Side-chain replacements in a minibinder against ribonuclease VapC

The target was ribonuclease VapC from a Candidatus Bathyarchaeota archaeon, possibly a single domain of the protein.

Target sequence: MQTVILDSNILVKLVANEPGSDEVRKHIEALLEGGSDLYTVDLALLEALNALWKHAKLSGDLDESEALNASEDLIQIYTRLNILESKMLYREVLELALSLNITVYDALYIAATRKLGAKLYTADRRLRDIASRYVIMLET

Starting design, a 79-residue minibinder: MSDEERNRALARAARELRRALEENRRAVERLGKESPEVKAGYIRLLAALISVRSKAPRGSDNFAEFERLLAEARALMSQ

Predicted starting complex, target first:
Amino acid sequence: MQTVILDSNILVKLVANEPGSDEVRKHIEALLEGGSDLYTVDLALLEALNALWKHAKLSGDLDESEALNASEDLIQIYTRLNILESKMLYREVLELALSLNITVYDALYIAATRKLGAKLYTADRRLRDIASRYVIMLET
Amino acid sequence: MSDEERNRALARAARELRRALEENRRAVERLGKESPEVKAGYIRLLAALISVRSKAPRGSDNFAEFERLLAEARALMSQ
Repeated sequence: MQTVILDSNILVKLVANEPGSDEVRKHIEALLEGGSDLYTVDLALLEALNALWKHAKLSGDLDESEALNASEDLIQIYTRLNILESKMLYREVLELALSLNITVYDALYIAATRKLGAKLYTADRRLRDIASRYVIMLET
Repeated sequence: MSDEERNRALARAARELRRALEENRRAVERLGKESPEVKAGYIRLLAALISVRSKAPRGSDNFAEFERLLAEARALMSQ
């Protein structure tokens, strides 16, 4: 059984209709059917909520009611994932951020992935390019 | 696929997902909502419901049924 860390953008694709959402839903279904353990980090909830806010207030492709409904689905999924708390990773997060010259937000996902010997699942090419040098990425 | 074929496929999916919701309800009763198996099944149920809702025309009977199923799914884990 493998352990997978989900980036916030994967959570958004699960609850919203973005390019790639159908593929993400299929991948998550296959992972769960195969008995994979799904994790995310505490930060991911706020990042996903901010993405829904951008959909409503910047892009306009969701109205406010739709964004709130998506947030209801988001919290239900999030609370059923295994959550790594940043306070339990704080030292490694800062050490990685300093040594790799990256943000602590990116370092949190890398540190979480390393701690569990997991694979990282992200739809963000920038994070993928950074993290692939240090952790195993989920093949999609 | 014609609109009629699409509506029939979505109606079939609605019936399948209602059965899946009931299976999830029974699993919560048997294993508890904190069980890893229940949590995984619940994520699968929600993801499937969100997916098919996105394919149903707004205002259609299928859309309304998927909205009801989503509301029931949210309530299931609130008990």

The site was mostly helical. It combined the target's nonpolar Leu14, Ile28, Leu32, Ile77 and Leu81 with polar and charged residues, among them Arg25, Glu29, Glu33, Glu66, Asp73, Gln76 and Arg80. The binder met it mainly through helix 2, helped by a loop and helix 3. All structures and binding effects described here were computed, not measured.

Each candidate carried one or more replacements in the binder. It was built on, and compared with, the current lead, initially the starting design.

1. With p.Arg44Trp + p.Leu46Ile adopted, the target was predicted to be held far more weakly. Arg44, on helix 2, had formed salt bridges with the target's Glu29 and Glu33 and touched its Leu32. Tryptophan kept only Glu29, through packing and a hydrogen bond. At position 46, isoleucine retained the target's Ile77 but lost Gln76. Removing a positive charge beside acidic residues was a plausible cost, though the replacements were not separated. Neither was kept.

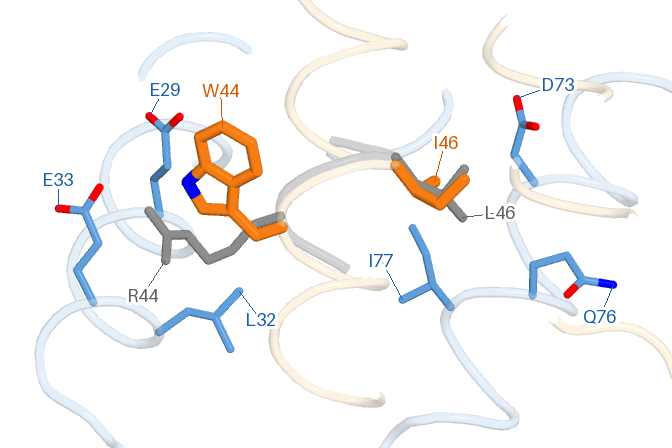
Close-up of p.Arg44Trp + p.Leu46Ile near target Glu29, Glu33, Gln76 and Ile77, with old side chains gray, new ones orange and target residues blue. Each close-up shows one of several predicted models, with close polar atoms joined by dashes; the text counts only contacts that most of the models share.

2. Candidate p.Ile43Tyr, evaluated against the target, gave a large loss in predicted affinity and was dropped. Ile43, on helix 2, had nestled against the target's Leu32, Arg80 and Leu81. The tyrosine candidate could not be placed reliably, so its contacts were unknown. A long ring with a polar tip may have been a poor fit for this largely nonpolar spot.

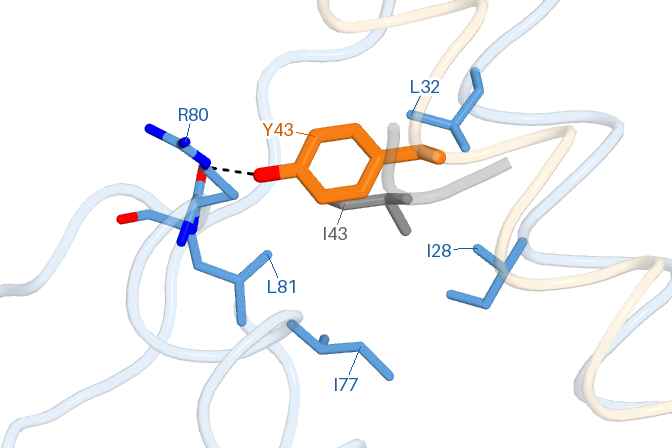
Close-up of p.Ile43Tyr with target Ile28, Leu32, Ile77, Arg80 and Leu81.

3. When p.Ala47Tyr + p.Ile50Tyr was modelled, it came out far behind the current lead. On helix 2, Ala47 had only grazed the target's Leu14 and Arg25, while tyrosine lay against both and reached Glu29. Tyr50 kept isoleucine's contacts with target Val15 and Asp73, adding Arg25 and a hydrogen bond to Asp73. However, the binder's Tyr42 lost its contact with target Arg80 and its bond to Gln76, and its Ile43 lost Leu32. The two rings may have shifted the helix, and both were discarded.

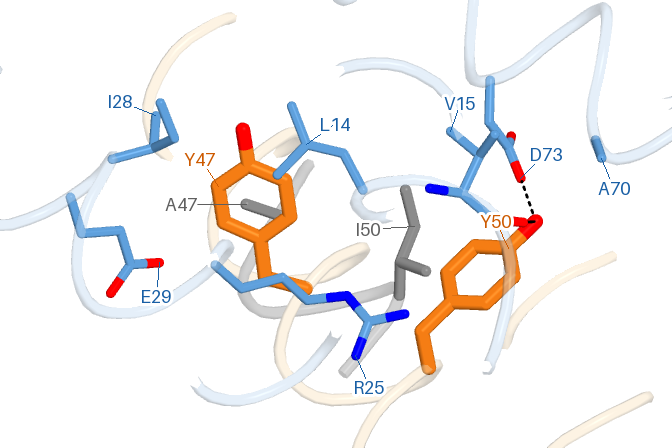
Close-up of p.Ala47Tyr + p.Ile50Tyr with target Leu14, Val15, Arg25, Glu29 and Asp73.

4. Engineering p.Met77Ile into the binder made it a looser partner in the prediction, so methionine stayed. This helix 3 residue had rested against the target's Arg80 and shared a backbone hydrogen bond with it. Isoleucine kept the packing without the bond. A side chain branched close to the backbone perhaps settled less easily here than flexible methionine.

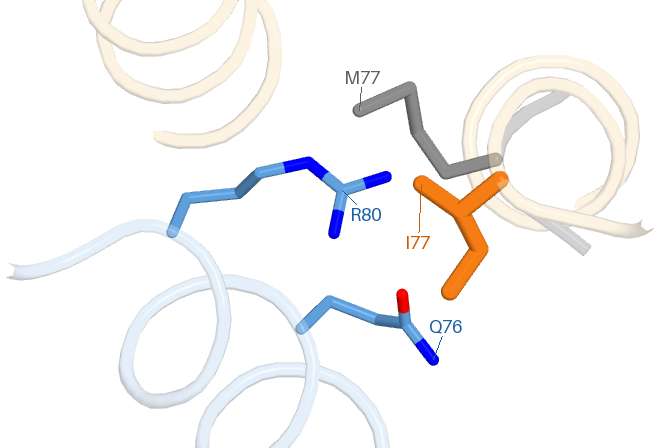
Close-up of p.Met77Ile with target Gln76 and Arg80.

5. On adoption of p.Ile43Trp, the computed hold on the target became far weaker. As with tyrosine, no dependable bound arrangement emerged to compare with isoleucine's fit against target Leu32, Arg80 and Leu81. The two results suggested that this position had little room for a large aromatic ring. Ile43 was retained.

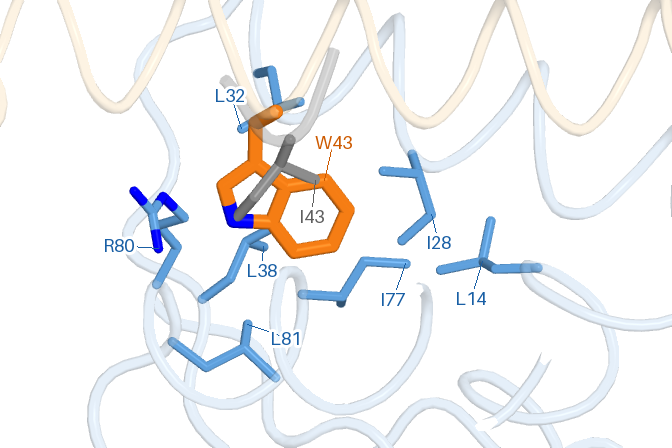
Close-up of p.Ile43Trp with target Ile28, Leu32, Ile77, Arg80 and Leu81.

6. Candidate p.Ser51Thr showed a gain in predicted affinity. Ser51, on helix 2, had scarcely reached the target's Asp22 and Arg25, whereas threonine formed a hydrogen bond to Arg25. The binder's Ala47 and Ile50 also closed in on Arg25, and Ala47 met Glu29. Threonine's extra methyl group may have steadied the hydroxyl in a useful orientation. Although the binder's Arg44 lost its salt bridge to Glu29 and its Leu46 lost Gln76, this candidate became the current lead.

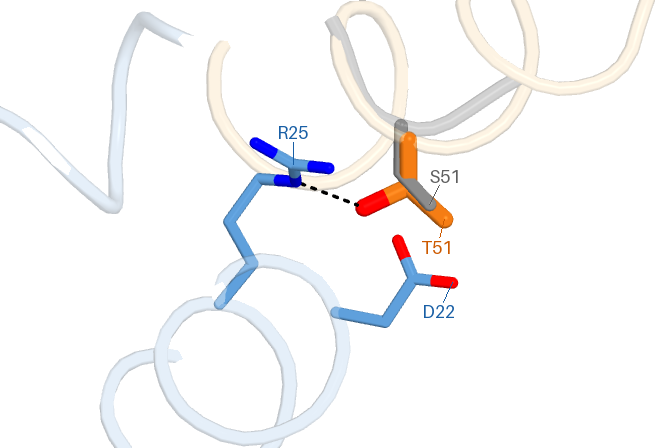
Close-up of p.Ser51Thr with target Asp22 and Arg25.

7. Put through the calculation, p.Ile50Asn + p.Ser54His finished far behind the current lead. Asn50 kept the target's Val15 and hydrogen-bonded to Asp73, but gave up isoleucine's packing against Arg25 and Asp73. Further along helix 2, His54 touched and hydrogen-bonded to target Asn17, which serine had hardly reached. The binder's Tyr42 also lost Gln76. The new polar bonds may not have repaid the lost nonpolar surface, but neither replacement could be blamed individually. Both were set aside.

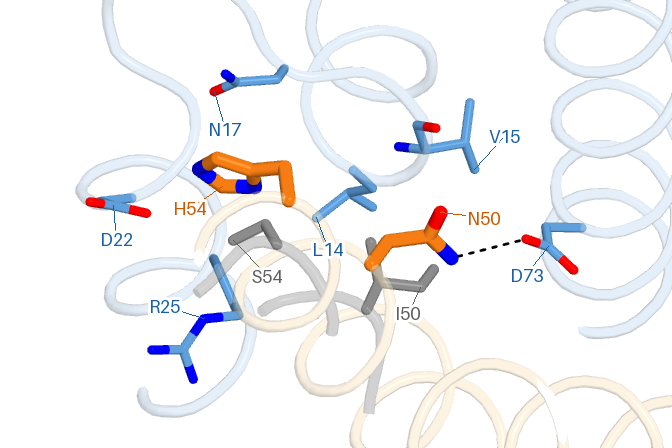
Close-up of p.Ile50Asn + p.Ser54His with target Val15, Asn17, Arg25 and Asp73.

8. With p.Lys33Leu + p.Ala47Leu built in, the binder was expected to be a tighter partner. The binder's loop position 33 made no lasting contact with the target as either residue. Leu47 kept alanine's contacts with target Arg25 and Glu29 and extended to the nonpolar Leu14 and Ile28, while the binder's Leu46 lost Ile77. Filling that hydrophobic space was the likelier explanation, though p.Ala47Leu was never tried alone. Both replacements entered the current lead.

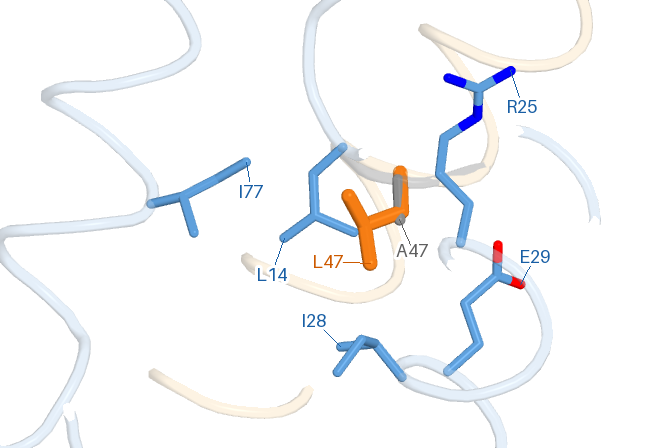
Close-up of p.Ala47Leu with target Leu14, Arg25, Ile28, Glu29 and Ile77.

9. Taking up p.Leu46Arg + p.Lys55Phe left the target far more weakly held in the model. Leu46 had touched target Gln76 in this comparison, and arginine added Ile77 and Asp73, forming a salt bridge with the latter. Also on helix 2, Lys55 had paired with target Asp22, whereas phenylalanine found no stable partner. The binder's Ala40 lost Leu32, its Tyr42 lost the Gln76 bond, and its Leu47 lost Glu29. Either the lost charge pair or crowding by arginine could have contributed, and neither replacement was kept.

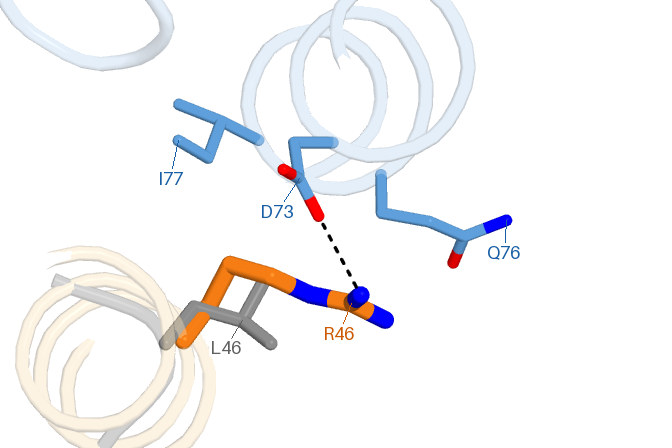
Close-up of p.Leu46Arg with target Asp73, Gln76 and Ile77.

10. For candidate p.Leu70Ile, the computed result was a gain in affinity. Both side chains at this helix 3 position only brushed the target's Asp73, so direct contact did not explain it. The binder's Leu46 regained target Ile77, suggesting that the new branching might have adjusted how helix 3 supported helix 2. The candidate became the current lead.

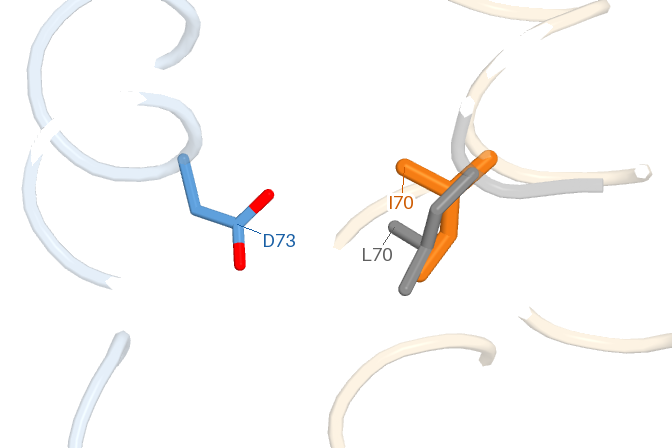
Close-up of p.Leu70Ile with target Asp73.

11. When p.Arg58Lys was modelled, it came out about level with the current lead. Arg58, in a binder loop, had both lain against the target's Glu66 and formed a salt bridge with it. Lysine kept just the salt bridge, so either positive side chain appeared adequate. Arginine was left in place.

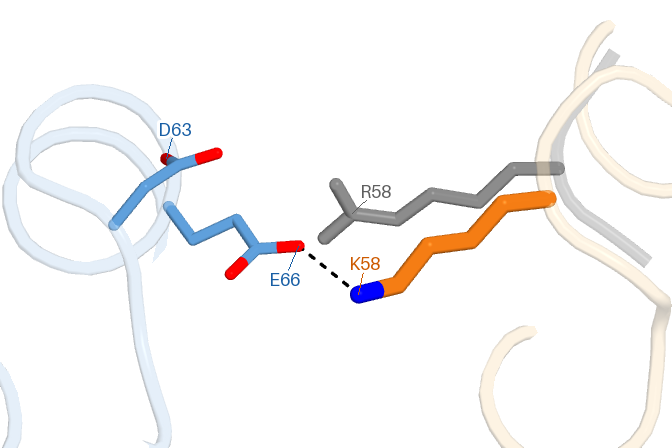
Close-up of p.Arg58Lys with target Asp63 and Glu66.

12. Engineering in p.Leu47Phe + p.Arg53Glu gave a far looser predicted partner. Leu47 had fitted among target Leu14, Arg25, Ile28 and Glu29, and Arg53, also on helix 2, had paired with Asp73. The new complex was too uncertain for contacts to be assigned. Phenylalanine may have been too bulky, and glutamate may have been repelled by Asp73, but their effects could not be separated. Both were dropped.

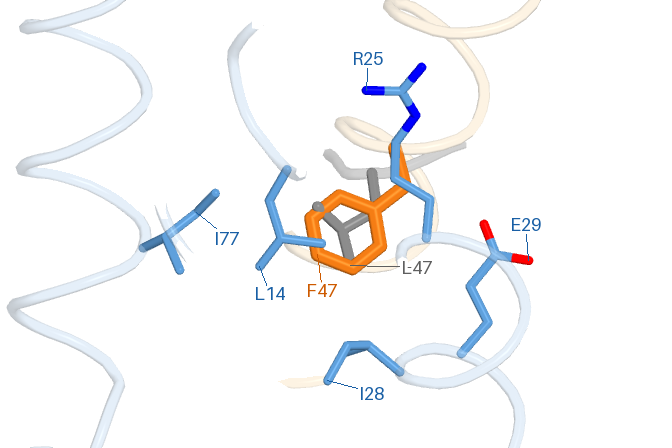
Close-up of p.Leu47Phe with target Leu14, Arg25, Ile28, Glu29 and Ile77.

13. With p.Ala20Gln + p.Pro36Ala adopted, the target was predicted to be held about as tightly as before. Position 20 on helix 1 and position 36 on helix 2 had no persistent target contact before or after, consistent with that result. The pair was not carried forward.

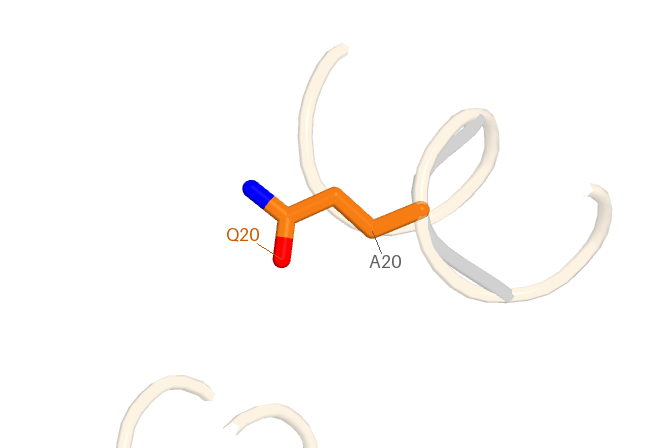
Close-up of p.Ala20Gln, with no target residue near enough to draw.

14. Candidate p.Ser2Thr showed essentially no change in computed affinity. In the loop at the binder's amino terminus, neither side chain engaged the target, so the added methyl group had no evident partner. Serine stayed.

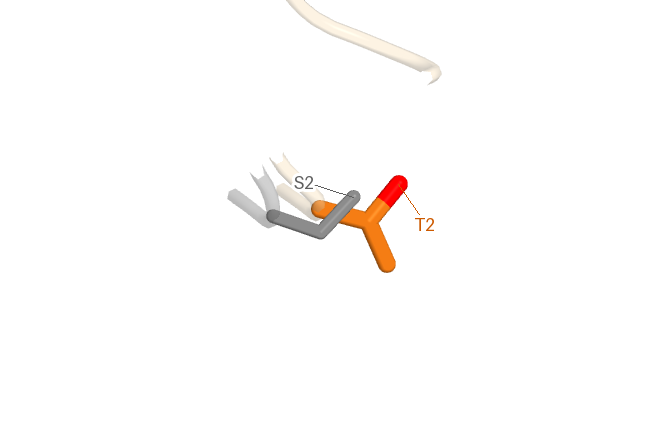
Close-up of p.Ser2Thr, with no target residue within drawing distance.

15. In the calculation, p.Arg6Glu ran roughly even with the current lead. It reversed a charge on helix 1, but neither residue held any regular contact with the target, which probably explained the indifference. It was not adopted.

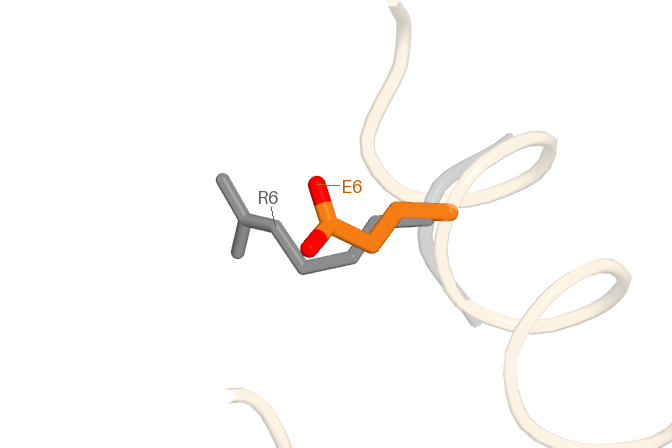
Close-up of p.Arg6Glu, with no target residue close enough to show.

16. Building in p.Tyr42Phe left the binder an essentially unchanged partner in the prediction. Tyr42, on helix 2, had lain against the target's Gln76 and Arg80 and hydrogen-bonded to Gln76. Phenylalanine kept the packing without the bond, while the binder's Arg74 gained a hydrogen bond to target Asn69. The hydroxyl therefore seemed dispensable, though tyrosine remained in the current lead.

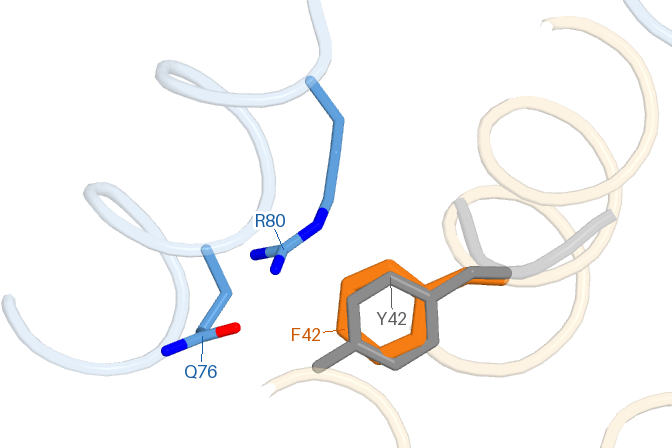
Close-up of p.Tyr42Phe with target Gln76 and Arg80.

17. On adoption of p.Arg53Thr, the modelled hold on the target was about the same. Threonine gave up arginine's salt bridge to target Asp73 without finding another partner, and the binder's Tyr42 lost its bond to Gln76. This salt bridge apparently contributed little, perhaps because the binder's Arg74 also paired with Asp73. The current lead was unchanged.

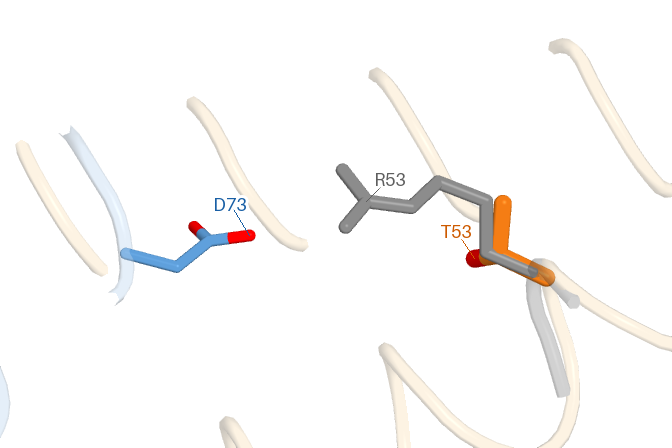
Close-up of p.Arg53Thr with target Asp73.

18. Candidate p.Tyr42Trp registered a loss in predicted affinity and was dropped. Like phenylalanine, tryptophan stayed against target Gln76 and Arg80 without the hydrogen bond, and the binder's Arg74 bonded to Asn69. This time, however, Arg74 also lost contact with Gln76. Since phenylalanine had been tolerated, the larger ring was a likelier cause than the missing bond.

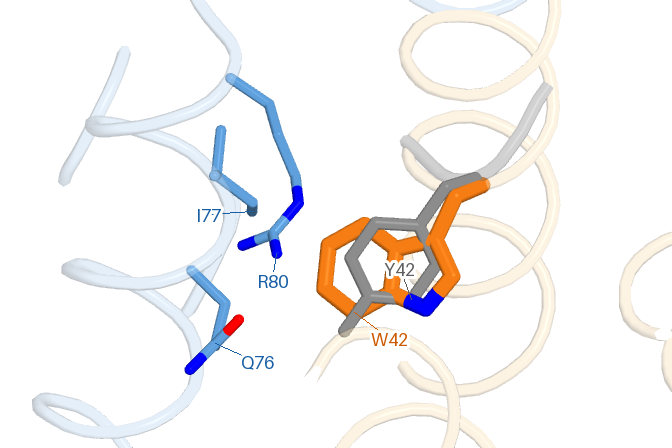
Close-up of p.Tyr42Trp with target Gln76, Ile77 and Arg80.

19. When p.Ile50Tyr was modelled on its own, it fell behind the current lead. Tyrosine kept isoleucine's contacts with target Arg25 and Asp73, adding Val15 and a hydrogen bond to Asp73. Around it, the binder's Tyr42 lost its bond to Gln76, its Arg53 lost Asp73, and its Arg74 moved from Gln76 to Glu72. The first two losses had been tolerated in candidate 17, so a broader misfit of the ring seemed more likely. Isoleucine was retained.

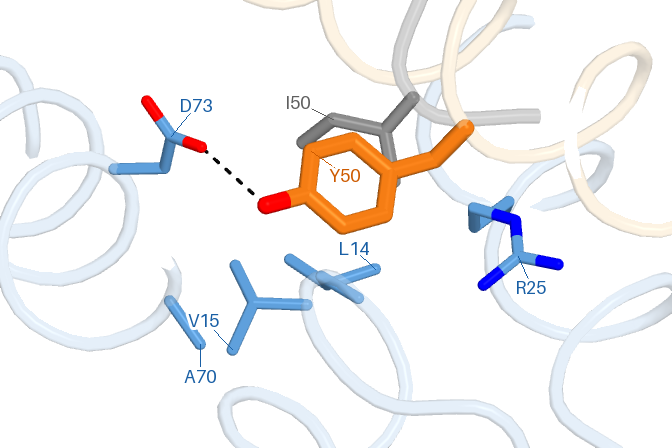
Close-up of p.Ile50Tyr with target Leu14, Val15, Arg25, Ala70 and Asp73.

The best design overall was candidate 10, carrying p.Lys33Leu + p.Ala47Leu + p.Ser51Thr + p.Leu70Ile. It was predicted to bind far better than the starting design, with a confidently modelled interface.

Final sequence: MSDEERNRALARAARELRRALEENRRAVERLGLESPEVKAGYIRLLLALITVRSKAPRGSDNFAEFERLIAEARALMSQ

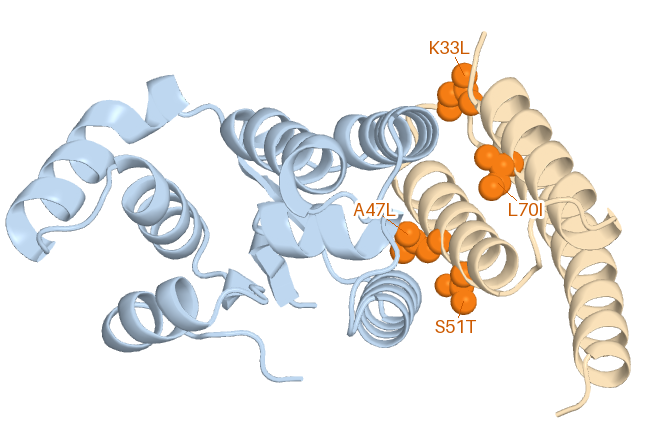
The whole final complex, with the target pale blue, the binder pale orange and side chains that differ from the start shown as orange spheres.

Against this target, the predictions favored medium-sized aliphatic side chains along the binder's helix 2: Ile43 against target Leu32 and Arg80, Leu46 against Ile77, Leu47 among Leu14, Arg25, Ile28 and Glu29, and Ile50 against Arg25 and Asp73. They also favored threonine at binder position 51, bonded to Arg25, and tyrosine or phenylalanine at 42, beside Gln76 and Arg80. On helix 3, methionine was preferred to isoleucine at 77, and isoleucine to leucine at 70, the latter probably for an indirect reason.

Positive binder side chains met the target's acidic residues: Arg44 at Glu33, arginine or lysine at 58 for Glu66, and Arg74 at Asp73. Of these, Arg44 was changed only in a pair and Arg74 never. Arg53 could give way to threonine, and the replacements at binder positions 2, 6, 20 and 36 made little predicted difference.

The predictions disfavored tyrosine or tryptophan at binder position 43, tryptophan at 42 and tyrosine at 50. Paired replacements cast less certain doubt on aromatic rings at 47, asparagine at 50, arginine at 46, glutamate at 53, and removal of the positive charge at 44 or 55. Overall, the models favored modest side chains that filled the available space over larger or more polar ones that gained a local bond while disturbing their neighbors.